The target is uL22, a protein of the bacterial large ribosomal subunit. The site on it is a stretch of helical surface and an adjoining loop, where hydrophobic patches lie among acidic residues and lysines.

Target sequence: MPYPSTHRFARIAPRKARLVADMIRGLPVDEAMTALQFSPKRAAWYYKAVLKTAIANAEEADADLSRLFVQESRADEGPTMKRFQPKDRGRAHPIMKRSSHLHIVLDERN

The starting binder is an antibody Fv: VH: EVQLVESGGGLVQPGGSLRLSCAASGFTFSDYRMSWVRQAPGKGLEWVSLIRKSGRISYADSVKGRFIISRDNSKNTLYLQMNSLRAEDTAVYYCARHIPLGGMDVWGQGTTVTVSS VL: DIQLTQSPSFLSASVGDRVTITCRASQGYSTMLAWYQQKPGKAPKLLIYGADSLQSGVPSRFSGSGSGTEFKLTISSLQPEDFATYYCQQRTFSNILTFGQGTRLEIK

Computed backbone of the complex, before any changes:
Amino acid sequence: MPYPSTHRFARIAPRKARLVADMIRGLPVDEAMTALQFSPKRAAWYYKAVLKTAIANAEEADADLSRLFVQESRADEGPTMKRFQPKDRGRAHPIMKRSSHLHIVLDERN
Amino acid sequence: EVQLVESGGGLVQPGGSLRLSCAASGFTFSDYRMSWVRQAPGKGLEWVSLIRKSGRISYADSVKGRFIISRDNSKNTLYLQMNSLRAEDTAVYYCARHIPLGGMDVWGQGTTVTVSS
Amino acid sequence: DIQLTQSPSFLSASVGDRVTITCRASQGYSTMLAWYQQKPGKAPKLLIYGADSLQSGVPSRFSGSGSGTEFKLTISSLQPEDFATYYCQQRTFSNILTFGQGTRLEIK
């Protein structure tokens, strides 16, 4: 039985988030949590929170946590804000503030 | 007013048996995993056993084969049948309610078991 | 089986001090780490669960953190009522629980 969790509007670019999502995909939840805890990436903080919520949801459903693995891990593109930062020559420099929706789905192995 | 109240403690000789009860009130008992935790006089906390909502059970190695945890959801009661008691089983026995991510948020006041000749 | 070792076993500090208690696991790690406060003659009281989540009703001066096999409980400004013994506890994904040996905190 799948156990989804989502963190919407995470302040991280989808491309950067997907590197961390790829790292944990397919891992048992214990190994996935360990990989996230030792990762220096900013996205790992977000995915650790998402994974904790998914584990808690699975616990509430009385799942066998020792059989849980990361069936799905992805980042969807969220809203992008366009900002302007002043430059030395008086010309505004556009900057893009990207966001992501971070998803984990856990399932039990047979 | 969420409450857990243990009972059934007492003095028993080595090799004897004793049954502990834990009465739950103020919450939906069948929704929670439950544990027994003990504390010998002057010592630290030692986990004894856990029972899940499904009835699946885990035991500490020190009690496996001698203790039987069970629950009766219709009576909101957790039990611990303790057999083949040893002096080292002397402790205050607490029941505790689990929450997700490893914590036990509600504890009873404890019941004292003394195993002595 | 995971062993939890707390350090220090005994700590003396003054009111207002910042206090840190460390819990070290012998292998692996799990987000299912909890911290408890126990006063003499009383049942333990949950402070922190999930390594870093503050239990409802617990003062914000308490915080938990963890990295690798090492977890910490911090009291940012020690109060007179914080005299107690503190335990860390881990639950494995196989529902086996282990407690640290305890840390007794006294005020100077």

Binder residues are marked HC for the heavy chain or LC for the light chain, and residues without a chain label belong to the target. Numbering runs sequentially along each chain, not by an antibody scheme. All structures and binding effects here are computed, and none has been measured. Each round mutates the template, which is the best design so far.

## Round 1: LC D52W and LC R91K

Both mutations replace salt-bridging residues: LC D52 in CDR-L2 pairs with the target's K52, and LC R91 in CDR-L3 with E59. The combination is predicted to weaken binding, so the starting design remains the template.

LC K91 keeps its bridge. The tryptophan lies against M33, Q37 and K52 but offers no charge, and the backbone hydrogen bond from LC G50 to K52 also disappears. Extra surface contact may be poor compensation for that lysine's polar partners.

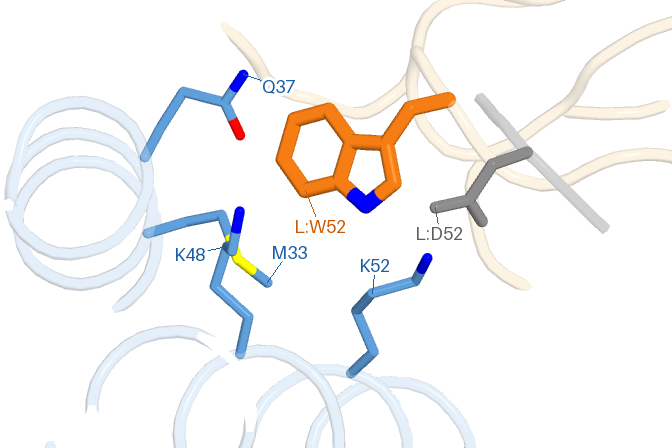
LC D52W beside target M33, Q37, K48 and K52, with the old side chain in gray, the new one in orange and target residues in blue. Dashes in these pictures mark polar contacts in a single prediction; the text follows the consensus of the predictions, so the two can differ.

## Round 2: LC S30E and LC T31A

In CDR-L1, LC S30 has no stable contact with the target, while LC T31 rests against M33. Predicted binding is essentially unchanged, and neither mutation is kept.

Neither new side chain engages the target steadily. A new backbone hydrogen bond from framework residue LC G68 to Q37 may offset the lost M33 contact.

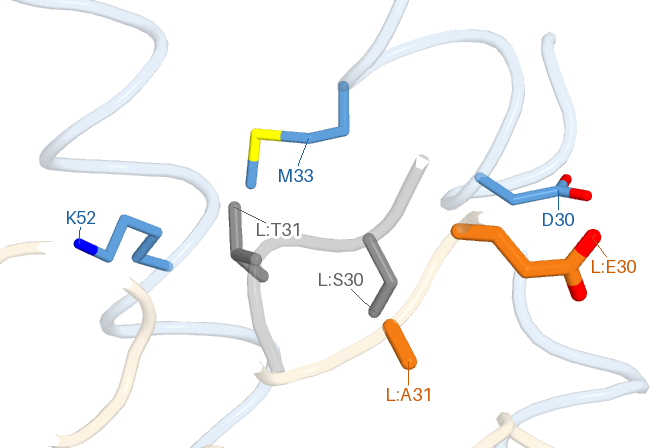
LC S30E and LC T31A with target D30, M33 and K52.

## Round 3: HC R33Y and LC S30E

HC R33 in CDR-H1 lies against E59, forming a salt bridge with its side chain and a hydrogen bond to its backbone. LC S30 has no steady partner. Together the mutations are predicted to strengthen binding, and both enter the template.

The tyrosine touches E59 and D62 and hydrogen bonds to D62, although HC L101 loses its backbone bond to E59. LC E30 still makes no lasting contact. The ring's reach from helix to loop is a plausible explanation, but this round does not separate the two mutations.

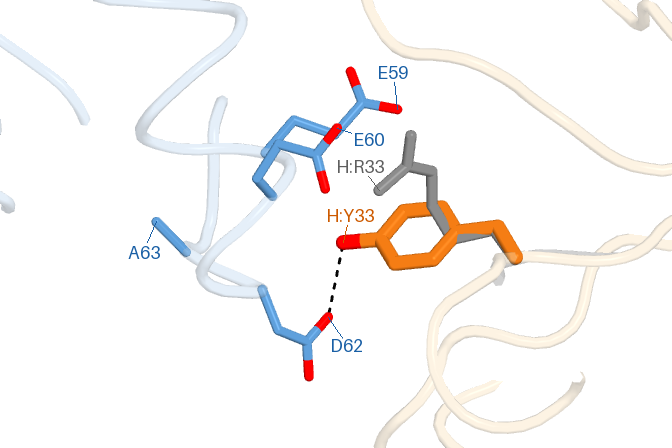
HC R33Y with target E59, E60, D62 and A63.

## Round 4: LC Y29W and LC G50L

LC Y29 in CDR-L1 only brushes D30, T34 and Q37, while the backbone of LC G50 in CDR-L2 hydrogen bonds to K52. Enlarging both is predicted to weaken binding, and the template stands.

LC W29 gains a backbone bond to T34 and HC L101 regains its bond to E59. However, LC L50 merely grazes K52, and HC Y33 no longer rests against D62. A leucine may leave too little room for K52 to approach the backbone.

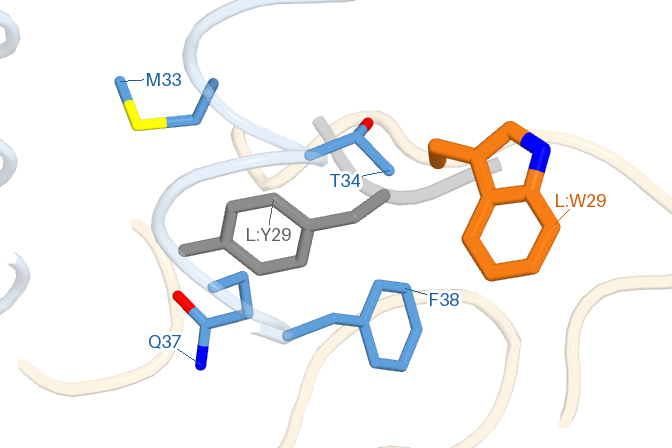
LC Y29W with target M33, T34, Q37 and F38.

## Round 5: LC T31Y and LC R91K

In the current template, LC T31 has no consistent contact and LC R91 bridges to E59. These mutations leave predicted binding about where it was, so they are set aside.

The new tyrosine meets M33 and the lysine preserves the salt bridge. E59 gains the HC L101 backbone bond but loses contact with HC Y33. Either positive side chain seems workable at LC 91, which points to LC D52W as the likelier problem in round 1.

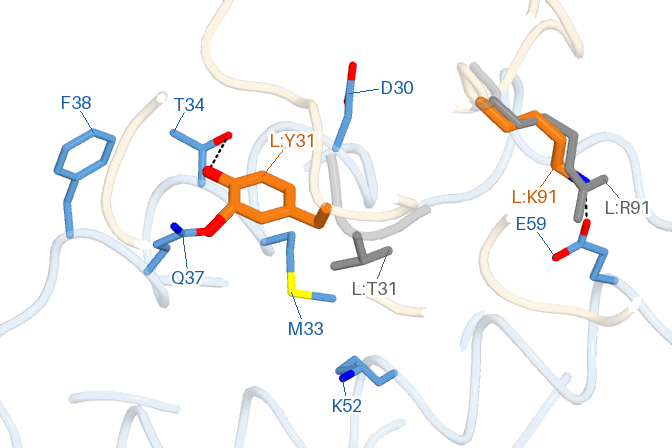
LC T31Y and LC R91K with target residues including M33, Q37, K52 and E59.

## Round 6: HC S54D and LC D52S

HC S54 in CDR-H2 hydrogen bonds to D62 through both backbone and side chain, and LC D52 pairs with K52. This exchange is predicted to weaken binding and is dropped.

HC D54 retains the backbone bond but places a negative charge beside D62. Meanwhile K52 loses its salt bridge and its bond to LC G50, and HC P100 loses contact with A56 and E60. Both charge repulsion and the missing bridge could contribute.

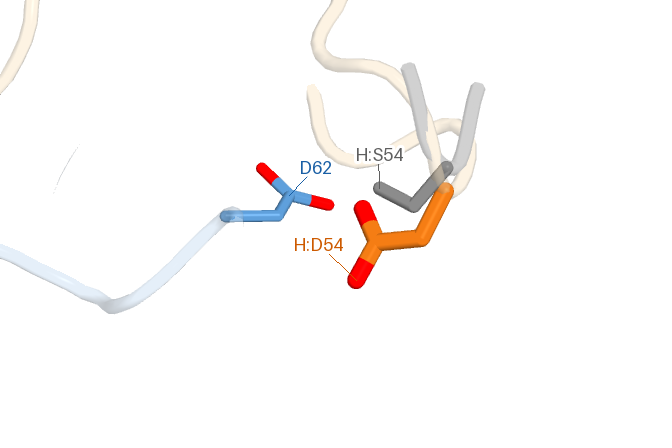
HC S54D with target D62.

## Round 7: HC P100N

HC P100 in CDR-H3 sits against the helical residues A56, E59 and E60. Asparagine here is predicted to weaken binding, so proline stays.

The asparagine still touches A56 and E59 and adds hydrogen bonds to E60 and the A56 backbone, while HC Y33 loses its E59 contact. Proline's compact, rigid ring probably matters more than those new bonds, which must compete with water.

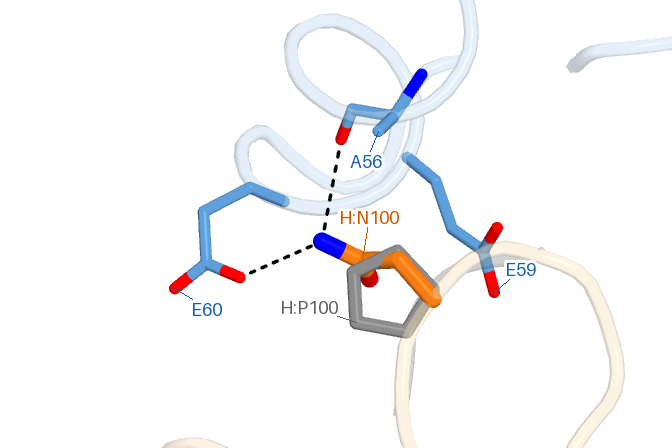
HC P100N with target A56, E59 and E60.

## Round 8: HC K53M and LC S94Q

HC K53 in CDR-H2 touches D62 and holds E60 by a salt bridge and a hydrogen bond to its backbone. LC S94 in CDR-L3 just skims S66. The prediction shows little change in binding, and the template is retained.

Methionine lies along E60 and D62 without the polar bonds, and glutamine makes fuller contact with S66. The charge at HC 53 may be dispensable, unless gains elsewhere mask its loss.

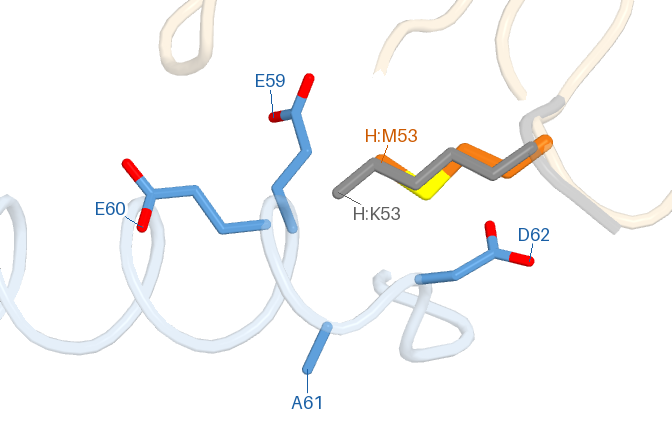
HC K53M with target E59, E60, A61 and D62.

## Round 9: HC R52H and LC D52E

HC R52 in CDR-H2 forms a salt bridge with D62 and hydrogen bonds to its backbone, while LC D52 bridges to K52. Replacing them is predicted to weaken binding, so both originals stay.

Histidine, shorter and mostly neutral, hardly reaches D62. Glutamate keeps the negative charge yet loses K52, suggesting that this bridge depends on geometry too. HC R56 picks up contacts with D62, A63 and D64, apparently too little to compensate.

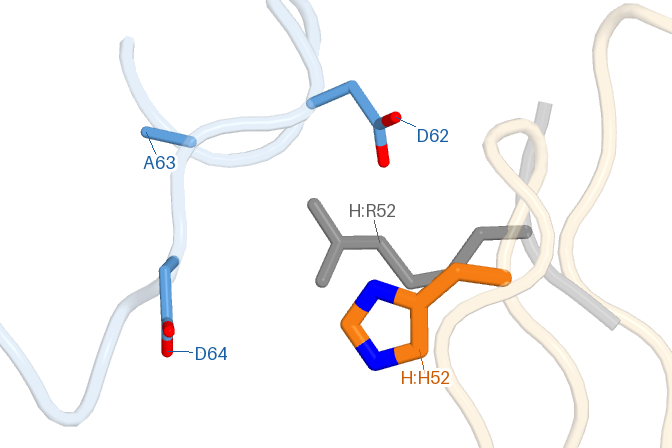
HC R52H with target D62, A63 and D64.

## Round 10: HC Y33D and HC L101Q

HC Y33 spans E59 and D62, and HC L101 in CDR-H3 nestles against K52, I55 and A56. This pair is predicted to weaken binding greatly and is discarded.

No reliable bound arrangement emerges, so there are no new contacts to read. Chemically, an aspartate among acidic residues and a polar amide on a hydrophobic patch could each be costly.

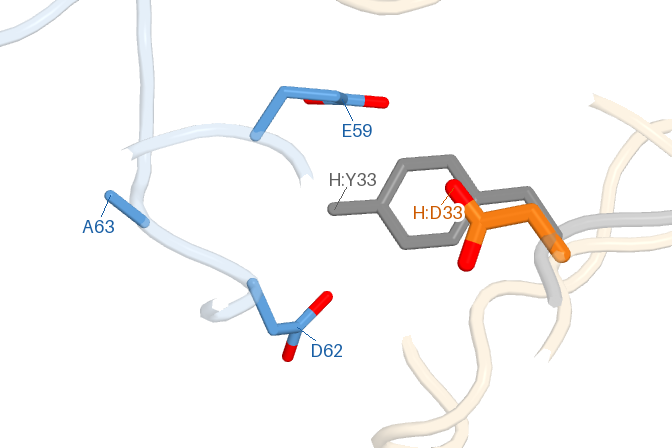
HC Y33D with target E59, D62 and A63.

## Round 11: LC D52Q and LC F93Q

LC D52 pairs with K52. LC F93 in CDR-L3 contacts V29, D30, L65 and S66, and shares a backbone-to-backbone hydrogen bond with S66. The two glutamines are predicted to weaken binding and are not carried forward.

LC Q52 makes only glancing contact with K48 and K52. LC Q93 still touches L65 and S66 but loses V29, D30 and the backbone bond. The cost probably reflects the lost salt bridge, the lost aromatic contact, or both.

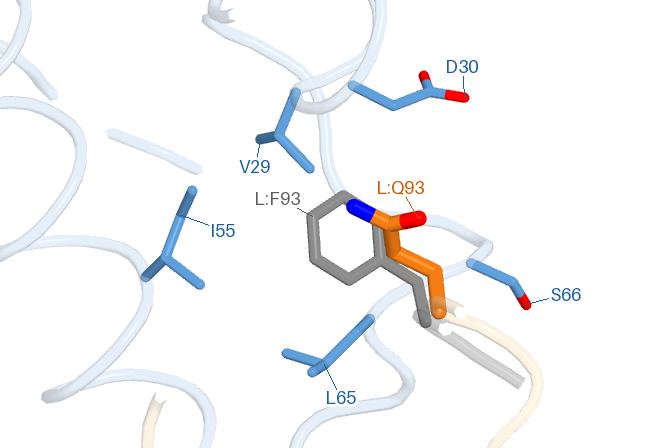
LC F93Q with target V29, D30, I55, L65 and S66.

## Round 12: HC P100K and LC T31S

HC P100 rests on A56, E59 and E60, whereas LC T31 has no regular partner. The mutations are predicted to weaken binding, leaving the template as it is.

The serine reaches M33, but the lysine touches only A56 and forms no salt bridge with either glutamate. As in round 7, the shape of proline seems to suit this spot better than a flexible polar side chain.

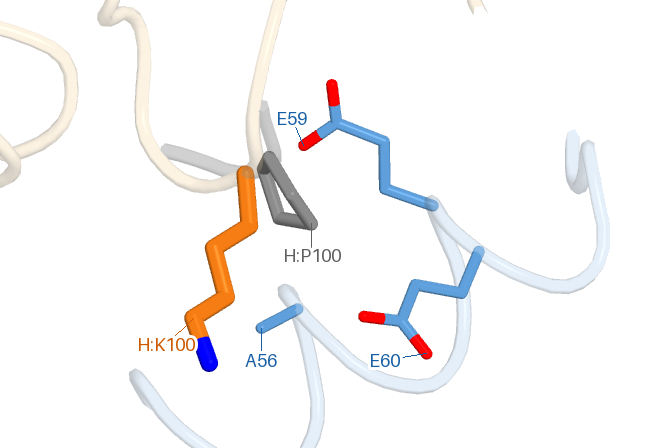
HC P100K with target A56, E59 and E60.

## Round 13: LC A51G and LC S53N

Both positions lie in CDR-L2, where LC A51 has no stable target contact and LC S53 lightly touches K52. The pair is predicted to strengthen binding and joins the template.

The asparagine hydrogen bonds to K52, while the glycine makes no steady contact. The longer amide may reach the lysine more easily, and glycine may let the loop adjust, but their contributions cannot be separated.

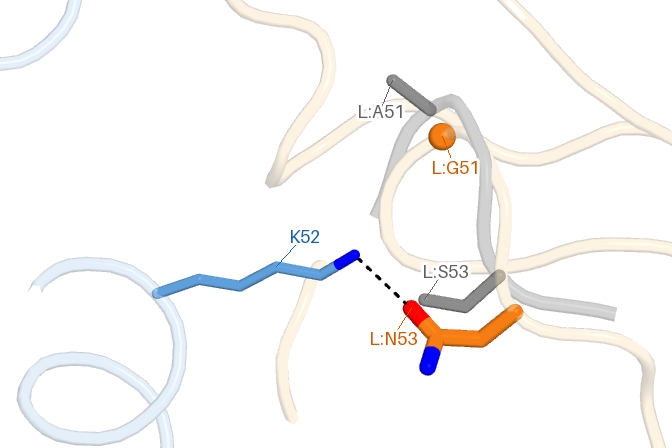
LC S53N and LC A51G with target K52.

## Round 14: HC Y33W and LC F93W

HC Y33 touches E59 and D62 and hydrogen bonds to the latter. LC F93 now sits among V29, D30, I55 and L65. Moving to tryptophan at both is predicted to weaken binding, so the smaller rings remain.

LC W93 reproduces the phenylalanine's contacts. HC W33 keeps E59 and the hydrogen bond but no longer lies against D62, and LC Y29 loses M33 and T34. The larger rings may shift the overall fit, though the contacts do not show which is responsible.

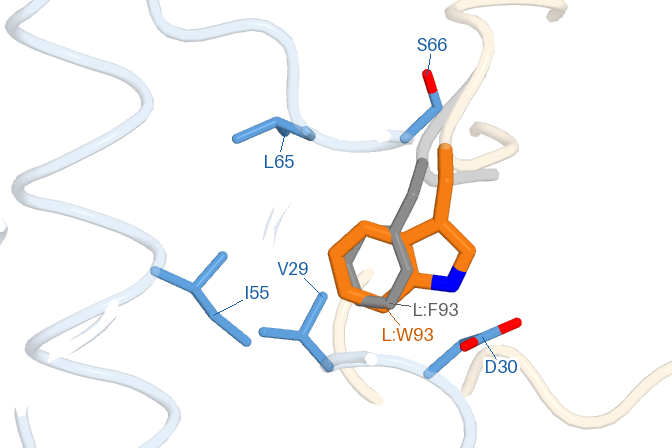
LC F93W with target V29, D30, I55, L65 and S66.

## Round 15: LC T31A

In this template, LC T31 contacts M33 and K52. Trimming it to alanine is predicted to strengthen binding, and the mutation is adopted.

Alanine keeps both contacts. Its neighbor LC E30 now touches Q37 and forms a salt bridge with K52, and the backbones of LC G68 and Q37 hydrogen bond. LC N53 loses its bond to K52, and LC Y29 its contact with T34. The smaller side chain probably lets CDR-L1 settle closer. The same mutation alongside LC S30E made no clear difference in round 2, so its value appears to depend on the surrounding residues.

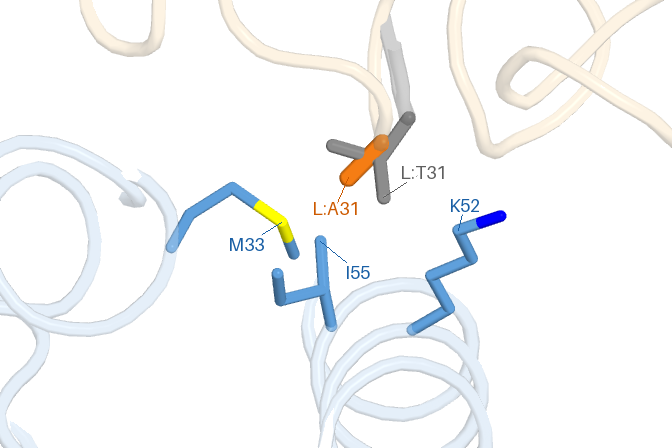
LC T31A with target M33, K52 and I55.

## Round 16: HC Y33K

HC Y33 lies against E59 and hydrogen bonds to D62. Lysine in its place is predicted to weaken binding, and tyrosine is retained.

The lysine forms a salt bridge with E59 but gives up D62, which also loses its bond to the HC S54 side chain. In line with round 3, reaching both acidic residues with a tyrosine seems more useful than matching the charge of E59 alone.

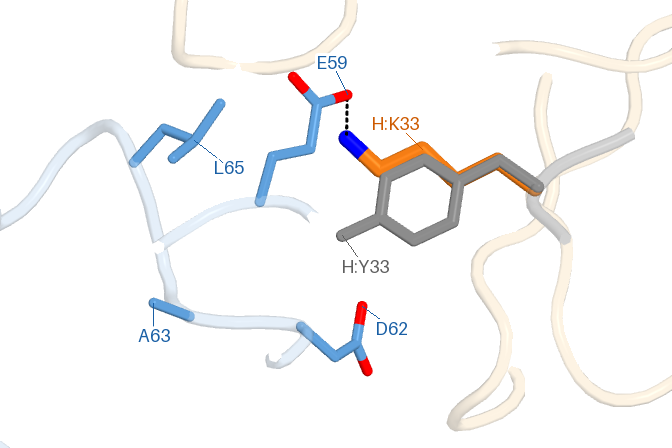
HC Y33K with target E59, D62, A63 and L65.

## The best design and what the target favors

The best design is the template from round 15: VH: EVQLVESGGGLVQPGGSLRLSCAASGFTFSDYYMSWVRQAPGKGLEWVSLIRKSGRISYADSVKGRFIISRDNSKNTLYLQMNSLRAEDTAVYYCARHIPLGGMDVWGQGTTVTVSS VL: DIQLTQSPSFLSASVGDRVTITCRASQGYEAMLAWYQQKPGKAPKLLIYGGDNLQSGVPSRFSGSGSGTEFKLTISSLQPEDFATYYCQQRTFSNILTFGQGTRLEIK

It carries HC R33Y with LC S30E, LC T31A, LC A51G and LC S53N. Together these are predicted to strengthen binding greatly over the start, and the interface is modelled with confidence. In that model, LC E30 bridges to both K48 and K52.

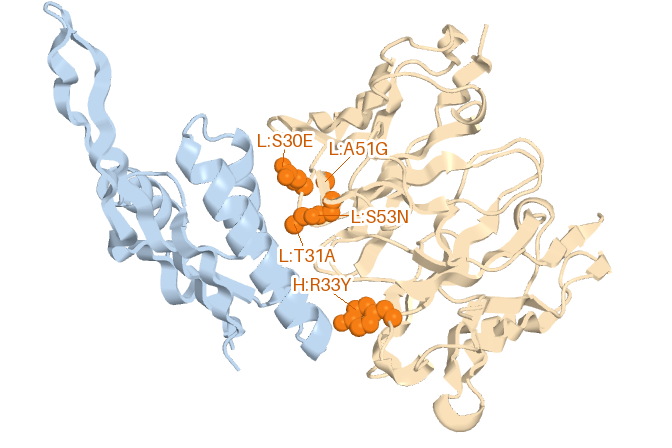
The whole final complex, with the target in pale blue, the binder in pale orange and side chains that differ from the start as orange spheres.

Around the acidic E59, E60 and D62, the predictions favor tyrosine at HC 33 and proline at HC 100, each supported by a single-mutation comparison. Paired mutations also suggest keeping arginine at HC 52, a small neutral hydrogen bond donor at HC 54 and a positive charge at LC 91. HC 53 appears more tolerant.

Around K48 and K52, they favor acidic and polar partners, with aspartate at LC 52, glutamate at LC 30 and the accessible backbone of LC G50, plus a small alanine at LC 31. The hydrophobic patches are best served by HC L101 near A56 and LC F93 among V29, I55 and L65.

The predictions disfavor acidic side chains facing D62, changes that break the LC D52 salt bridge, polar replacements for the hydrophobic anchors, and added bulk where a smaller residue already fits.